Designing a nanobody against an FeS cluster biogenesis protein

The target is an FeS cluster biogenesis domain-containing protein from Bacillota.

Target sequence: MKITVTDDAAKKLQRYTDDSNAVLLLDFDDGVGALSKVGVCSLNSDFRILVVSKDMDYKKDYNEVIDSNIGKFYYKGYSKMYMDDNMKISLNTNNSLLRLTGDNSGELMPALSIQDFR

Starting nanobody, numbered sequentially along the chain: AVQLQASGGGFVQPGGSLRLSCAASGFTFGIDIMGWFRQAPGKEREFVSAIKLKSGTTYYADSVKGRFTISRDNSKNTVYLQMNSLRAEDTATYYCAAFLRRGTSGGGYRSYWGQGTQVTVSS

Co-folded model of the target and the binder:
């Protein structure tokens, strides 16, 4: 699996990739895990970028890694079933929101939020 | 009204087998993924297995690989979880879930959860 981050999107993520203690997670929020916002009764399971510290116990749930041109994204390994082998993070310049797309699925998330837990 | 009805839970000795069923009703032809999650008392819900309904591609948690098998019967709008070589740590409420890709304006998945079925592996 691979993520390509466009230059515009990478700029928006730069403050996290510049922090040597920051870890990026690609999260599918299906209600599973301590970092879930929605719980198990939610009608929507959204993709998110999570930012955590290296000292946080994120590897319990986010046990696999995707390489990208800006570094690693850890993810819940089973959540690959919602993803494509090749994905892209880009910037919607109209609203300055990040966007997640896949080669086979098309638009996975039109508004890919960032949540910082550091 | 959308409904996921899970069944097939019960009491079994270690090493035994159970087959769970999850029947979907009220859905259009939009279900992309169905799967099973489980939750033991005092623990967080965890992934067990899932299947992509169109391709038949299957996914398993490491803890159940080689012991559990997920399958589908699209003519009955039903998925099954065959659980073999059951262990005490498999004791949990098993929840069926369905995930529908949200269309061009939404992204992510719309998710639906069943009531759950109890599996108890006797001590």
């Amino acid at each position: 699996m691979k993520i390509t981050v466009t230059d515009d999107a990478a700029k928006k993520l730069q403050r996290y990739t510049d922090d040597s203690n920051a870890v990026l997670l690609l999260d599918f929020d299906d209600g599973v895990g301590a970092l879930s916002k929605v719980g198990v009764c939610s009608l929507n399971s959204d993709f998110r970028i999570l930012v955590v510290s290296k000292d946080m116990d994120y590897k319990k749930d986010y046990n696999e890694v995707i390489d990208s041109n800006i570094g690693k994204f850890y993810y819940k390994g089973y959540s690959k079933m919602y993803m494509d082998d090749n994905m892209k993070i880009s910037l919607n310049t109209n609203n300055s929101l990040l966007r997640l797309t896949g080669d086979n699925s098309g638009e996975l998330m039109p508004a890919l939020s960032i949540q910082d837990f550091r | 009204a959308v409904q996921l009805q899970a069944s097939g839970g019960g009491f079994v000795q270690p090493g035994g087998s159970l087959r769970l069923s999850c029947a979907a009703s009220g859905f259009t032809f939009g279900i992309d993924i169905m799967g099973w999650f489980r939750q033991a008392p005092g623990k967080e819900r965890e992934f067990v297995s899932a299947i992509k309904l169109k391709s038949g591609t299957t996914y398993y948690a490491d803890s159940v690989k080689g012991r559990f098998t997920i399958s589908r019967d699209n003519s009955k709008n039903t998925v099954y979880l065959q659980m073999n070589s059951l262990r005490a740590e498999d004791t949990a409420t098993y929840y069926c879930a369905a995930f529908l890709r949200r269309g061009t304006s939404g992204g992510g998945y719309r998710s639906y959860w069943g009531q759950g079925t109890q599996v108890t592996v006797s001590s």

Every structure and binding outcome here comes from computation rather than experiment.

The first mutant carries G108A and S111K in the binder's CDR3, and its predicted affinity is about the same as that of the starting design. Gly108 makes a backbone hydrogen bond with target Leu108, whereas Ala108 rests against target Phe47. Lys111 keeps the backbone pairing with target Leu43 but trades the serine's hydrogen bonds to target Ser42 and Ser45 for contact with target Asp30. Binder Arg102 also loses its salt bridge to target Asp46. Gains and losses may cancel, and the starting design remains the incumbent, on which the next mutant is built.

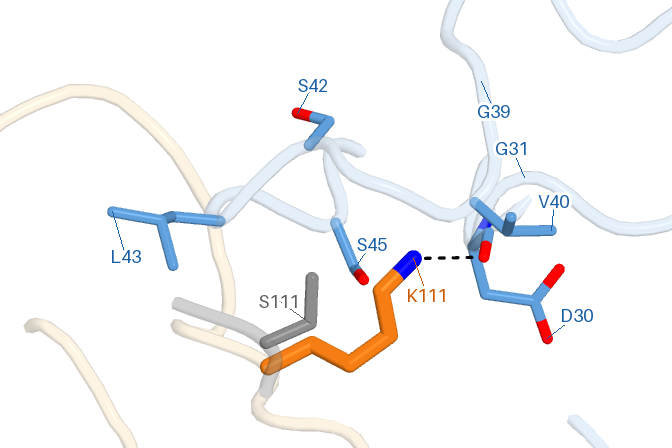
S111K near target Asp30, Ser42, Leu43 and Ser45, with the old side chain gray, the new one orange and target residues blue. Only one of the repeated predictions is pictured each time, with dashes for its possible hydrogen bonds; the text counts only contacts that most of the models share.

The effect of R101T with G108L on predicted binding is negative. In the incumbent, Arg101 hydrogen-bonds to the backbone of target Ser105 and Glu107, while Gly108 pairs with target Leu108. The mutant cannot be placed reliably, so its contacts are unknown. Leucine may be too bulky where the two backbones approach, but the substitutions are not separated, and neither is kept.

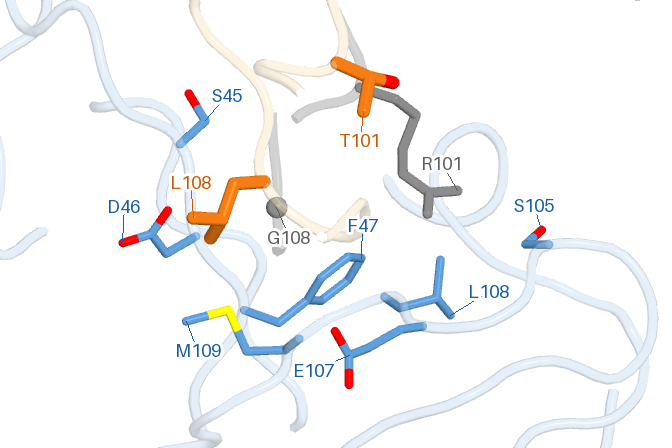
G108L and R101T near target Phe47, Ser105, Glu107 and Leu108.

F99R and Y109N, both within CDR3, are predicted to disfavor binding strongly. Binder Phe99 lies against target Tyr82, and binder Tyr109 against target Phe28, Phe47 and Tyr82. No dependable model of the mutant complex emerges. A charged side chain and a small polar one are probably poor replacements for rings that cover this aromatic patch, and the incumbent stands.

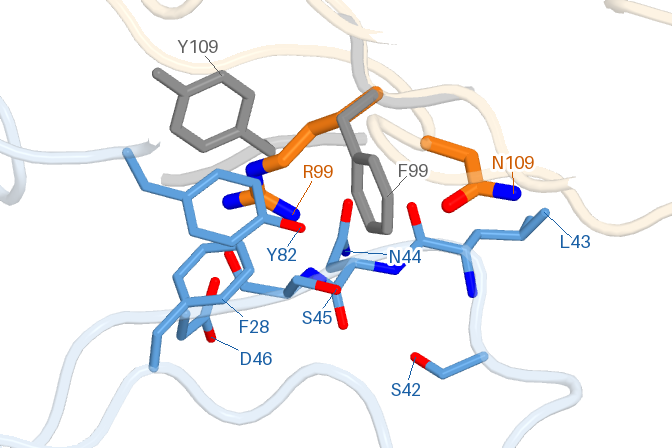
Y109N and F99R, laid onto the earlier design's pose, near target Phe28, Ser45 and Tyr82.

The mutant with K52D in CDR2 and R101S in CDR3 has about the same predicted affinity as the incumbent. Lys52 touches target Met81 and Arg101 bonds to the target backbone, while neither replacement holds a steady contact. These interactions therefore seem dispensable here, which casts more suspicion on G108L in the earlier pair. The incumbent is unchanged.

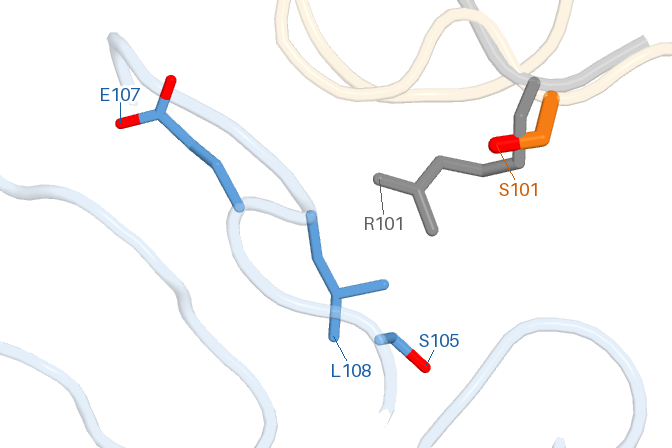
R101S near target Ser105, Glu107 and Leu108.

R110Q with S111R has a negative effect on modelled binding. Binder Arg110 leans on target Leu43, and Ser111 hydrogen-bonds with target Ser42, Leu43 and Ser45. Altering both may disturb the fit of CDR3 along this stretch, although the mutant's placement is too uncertain to show how. Both substitutions are dropped.

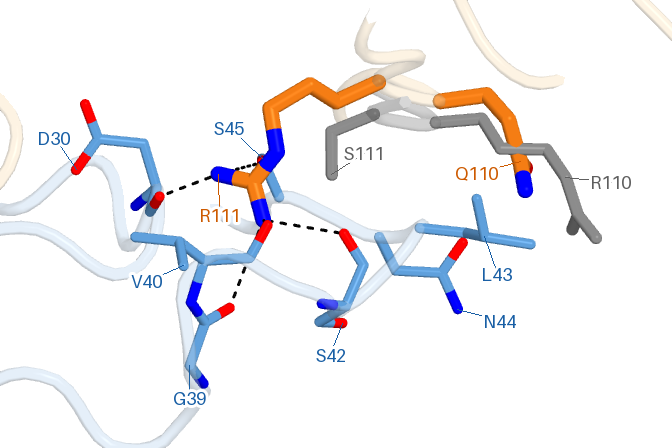
S111R and R110Q near target Asp30, Ser42, Leu43 and Ser45.

I33V in CDR1 and S111W in CDR3 together strongly disfavor predicted binding and are discarded. Valine shortens a side chain that touches target Met81 and Tyr82, while tryptophan puts a rigid ring system into the serine's polar site. A flexible lysine is tolerated there alongside G108A, so shape may matter more than length. Without a trustworthy mutant structure, that remains an inference.

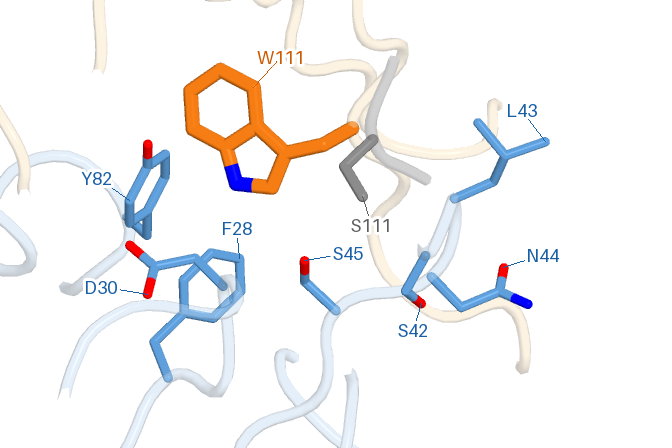
S111W near target Phe28, Asp30, Ser42, Leu43 and Ser45.

For the F29G and T104G mutant, computed affinity is about level with the incumbent's. Binder position 29, in CDR1, has no lasting target contact with either residue. Thr104 in CDR3 only grazes target Glu107, and Gly104 grazes target Glu107 and Pro110. Little changes at the interface, and the incumbent stays.

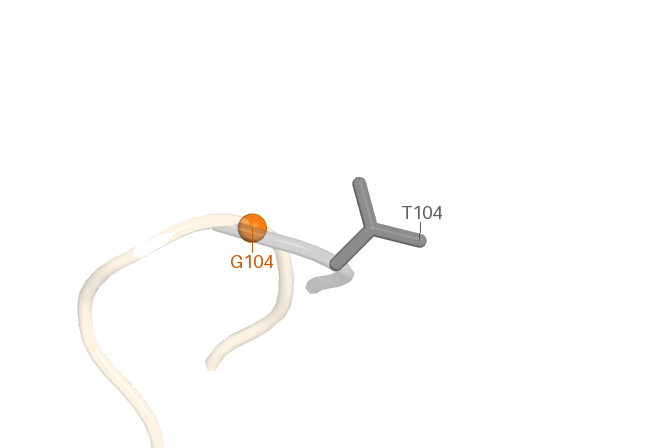
T104G, with no target residue close enough to be drawn.

The effect of G106E, alone in CDR3, on predicted binding is positive. Its own contacts do not explain this, since glycine and glutamate both merely brush target Met109 and Pro110. Elsewhere, binder Thr104 settles against target Glu107 and framework Trp113 against target Val40, while binder Tyr59 leaves target Lys80. Replacing a flexible glycine may shift the loop's preferred shape. This mutant becomes the incumbent.

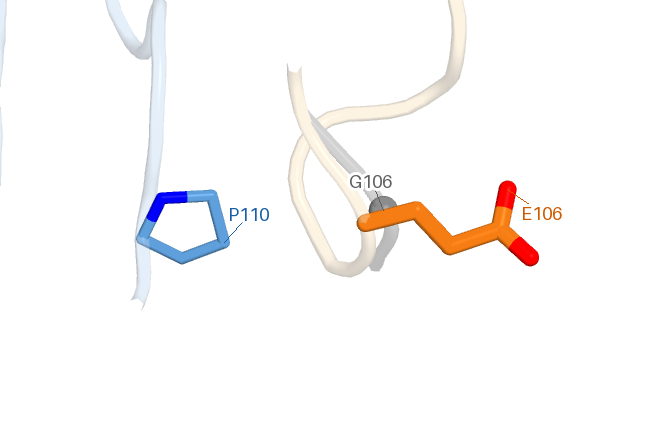
G106E beside target Pro110.

Y59I in CDR2 and R102L in CDR3 are together expected to disfavor binding. Ile59 reaches target Tyr78, Lys80 and Met81, where the tyrosine touches only Met81. Framework Arg45 gains contact with target Asp30 and Val32, and framework Glu44 leaves target Gly33. Leu102, however, loses the arginine's hydrogen bond to target Asn44 and its salt bridge to target Asp46. That polar loss plausibly outweighs the added packing, and the pair is not kept.

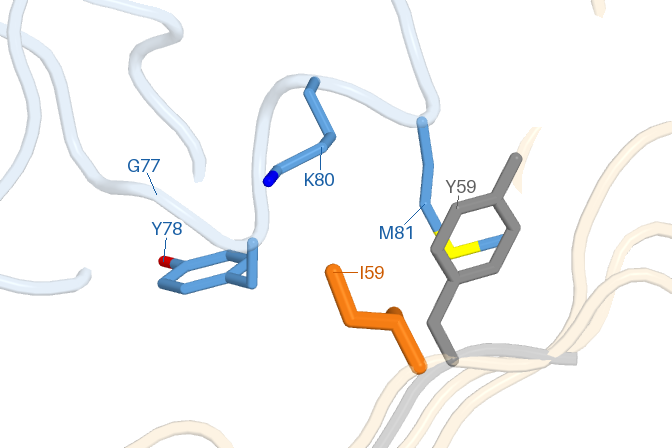
Y59I near target Tyr78, Lys80 and Met81.

With E106G and Y109F, predicted affinity is lower than the incumbent's. Phe109 preserves the tyrosine's packing with target Phe28 and Tyr82 and its backbone bond with target Ser45. Position 106 stays at the fringe, and binder Arg101 loses its bond to target Glu107. Because E106G undoes an earlier gain, the decline cannot be assigned to the missing hydroxyl. Glu106 and Tyr109 remain.

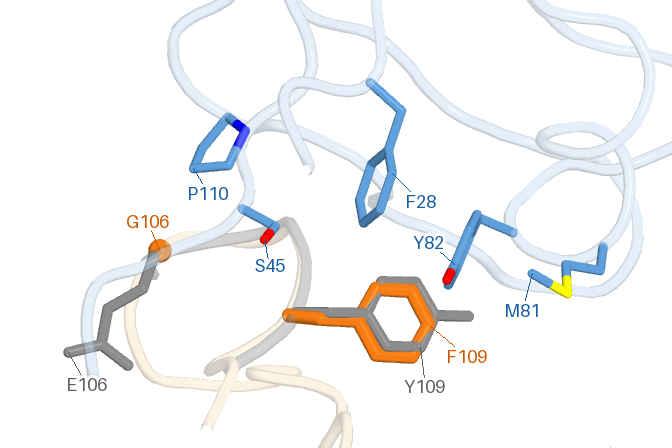
Y109F and E106G near target Phe28, Ser45, Tyr82 and Pro110.

The effect of G107E with Y109I on computed binding is strongly negative, and no convincing bound arrangement is found. Binder Gly107 skims target Leu108, Met109 and Pro110, where a glutamate might crowd or strain the loop. Isoleucine at 109 is hydrophobic but branched, and probably cannot reproduce a flat ring's fit against target Phe28 and Tyr82. Neither is carried forward.

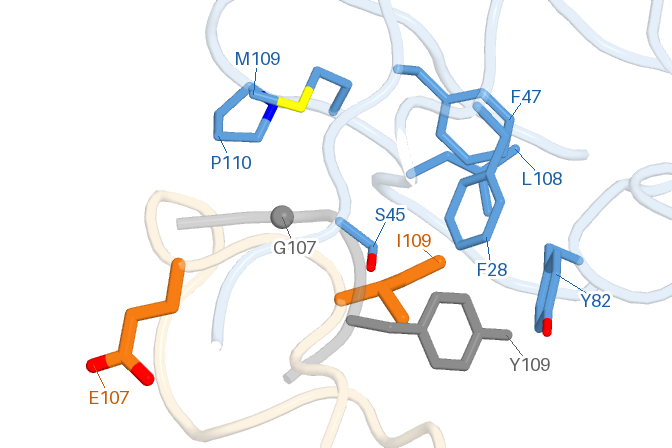
Y109I and G107E near target Phe28, Tyr82, Leu108 and Pro110.

E106R and S111A, within CDR3, are predicted to disfavor binding by a wide margin. The first reverses the charge at a peripheral position, and the second removes the hydroxyl from a residue bonded to target Ser42, Leu43 and Ser45. Alanine, unlike lysine, offers no polar group in exchange. Either change could contribute, as the complex cannot be modelled with confidence, and the incumbent holds.

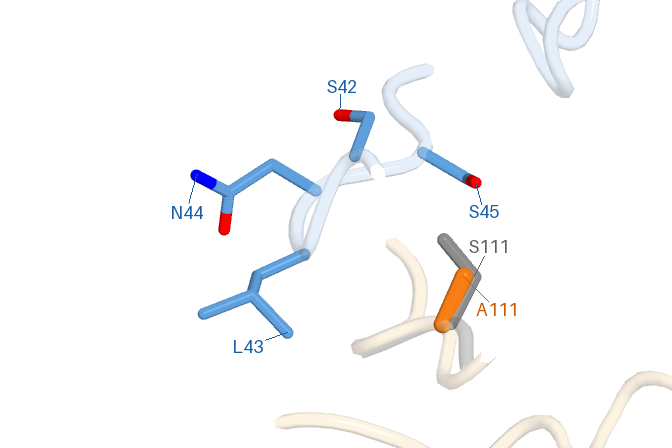
S111A near target Ser42, Leu43, Asn44 and Ser45.

The mutant combining L53P in CDR2 with F99W in CDR3 has higher predicted affinity than the incumbent. Neither leucine nor proline at 53 steadily touches the target. Trp99 lies on target Tyr82 as phenylalanine does, and its broader ring may cover that surface better. Binder Lys52 gains a hydrogen bond to the backbone of target Met81, perhaps helped by the neighboring proline, while framework Glu44 and Trp113 lose contact with target Gly33 and Val40, respectively. Neither substitution can take sole credit, and both enter the new incumbent.

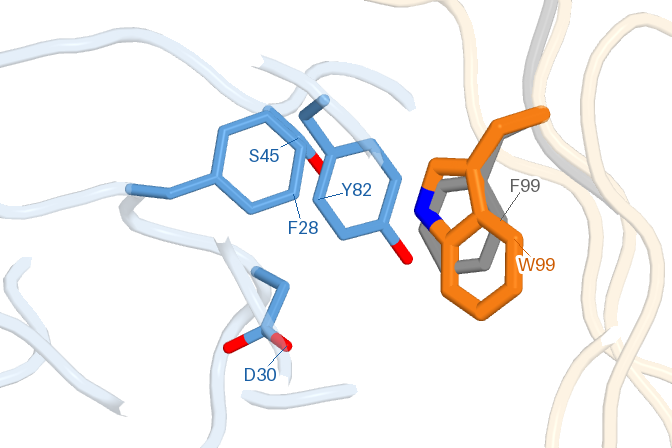
F99W near target Phe28, Asp30, Ser45 and Tyr82.

G103P with T104A has a positive effect on modelled binding. Pro103, like the glycine before it, makes no persistent target contact, and Ala104 keeps the threonine's packing against target Glu107. Framework Trp113 regains target Val40. With so little direct change, a stiffer CDR3 is a plausible but unproven explanation. Both substitutions are carried forward.

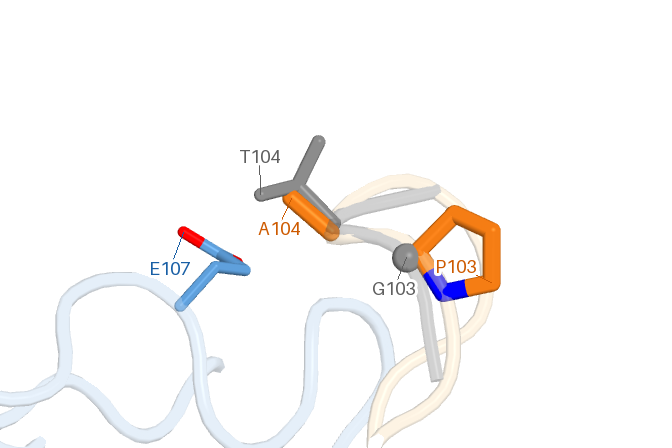
T104A and G103P beside target Glu107.

W99F and Y109F, within the binder's aromatic contact region, disfavor predicted binding. Phe99 still meets target Tyr82, and Phe109 still meets target Phe28 and Tyr82 and pairs with target Ser45. In this incumbent, however, Tyr109 also touches target Phe47 and hydrogen-bonds to the backbone of target Tyr82, and phenylalanine does neither. The lost hydroxyl, the smaller ring at 99 or both may be responsible, and the incumbent is retained.

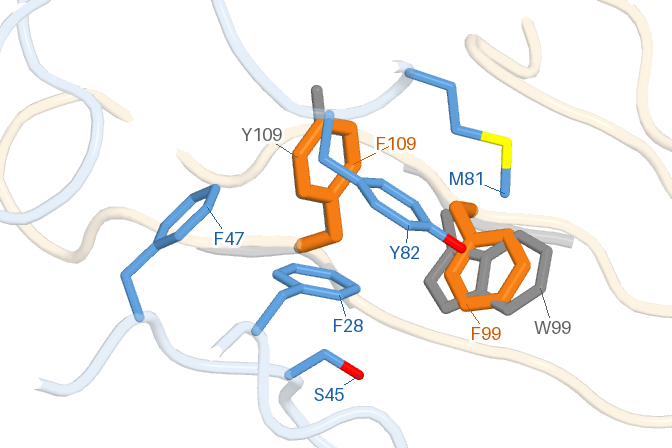
Y109F and W99F near target Phe28, Ser45, Phe47 and Tyr82.

The best design overall carries L53P, F99W, G103P, T104A and G106E, and is predicted to bind far better than the starting nanobody, with a confidently modelled interface.

Final sequence: AVQLQASGGGFVQPGGSLRLSCAASGFTFGIDIMGWFRQAPGKEREFVSAIKPKSGTTYYADSVKGRFTISRDNSKNTVYLQMNSLRAEDTATYYCAAWLRRPASEGGYRSYWGQGTQVTVSS

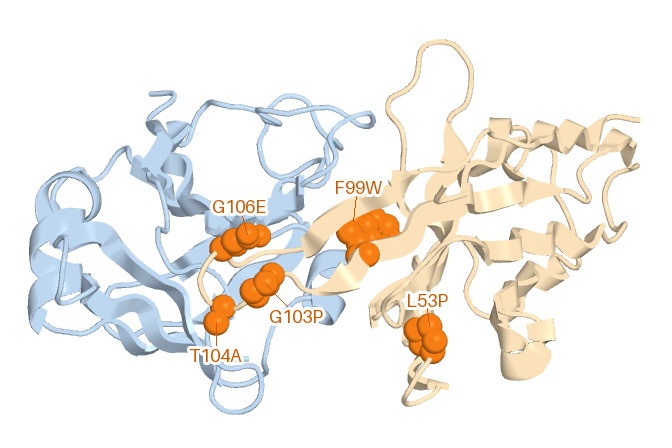
The whole final complex, with the target pale blue, the binder pale orange and side chains that differ from the start as orange spheres.

The predictions favor a binder that covers target Phe28, Phe47 and Tyr82 with aromatic rings, best supplied here by Trp99 and Tyr109. They also favor a CDR3 whose backbone, at Gly108, Tyr109 and Ser111, pairs with target Leu108, Ser45 and Leu43, respectively. Ser111 adds polar bonds along that surface, and Arg102 supplies a positive charge opposite target Asp46. Around this core, binder Ile33, Phe37, Phe47, Ala50 and Tyr59 provide largely hydrophobic cover for the target helix bearing Tyr78 and Met81, although positions 37, 47 and 50 are untested.

Predicted gains also accompany changes with little direct contact, namely glutamate at binder position 106 and, each with a partner substitution, proline at 53 and 103, which suggests that loop shape matters. The predictions argue against nonaromatic residues at 99 and 109, leucine at 102 or 108, and arginine, tryptophan or alanine at 111. Each of these warnings comes from a double substitution, so it applies most firmly to the pair as tested.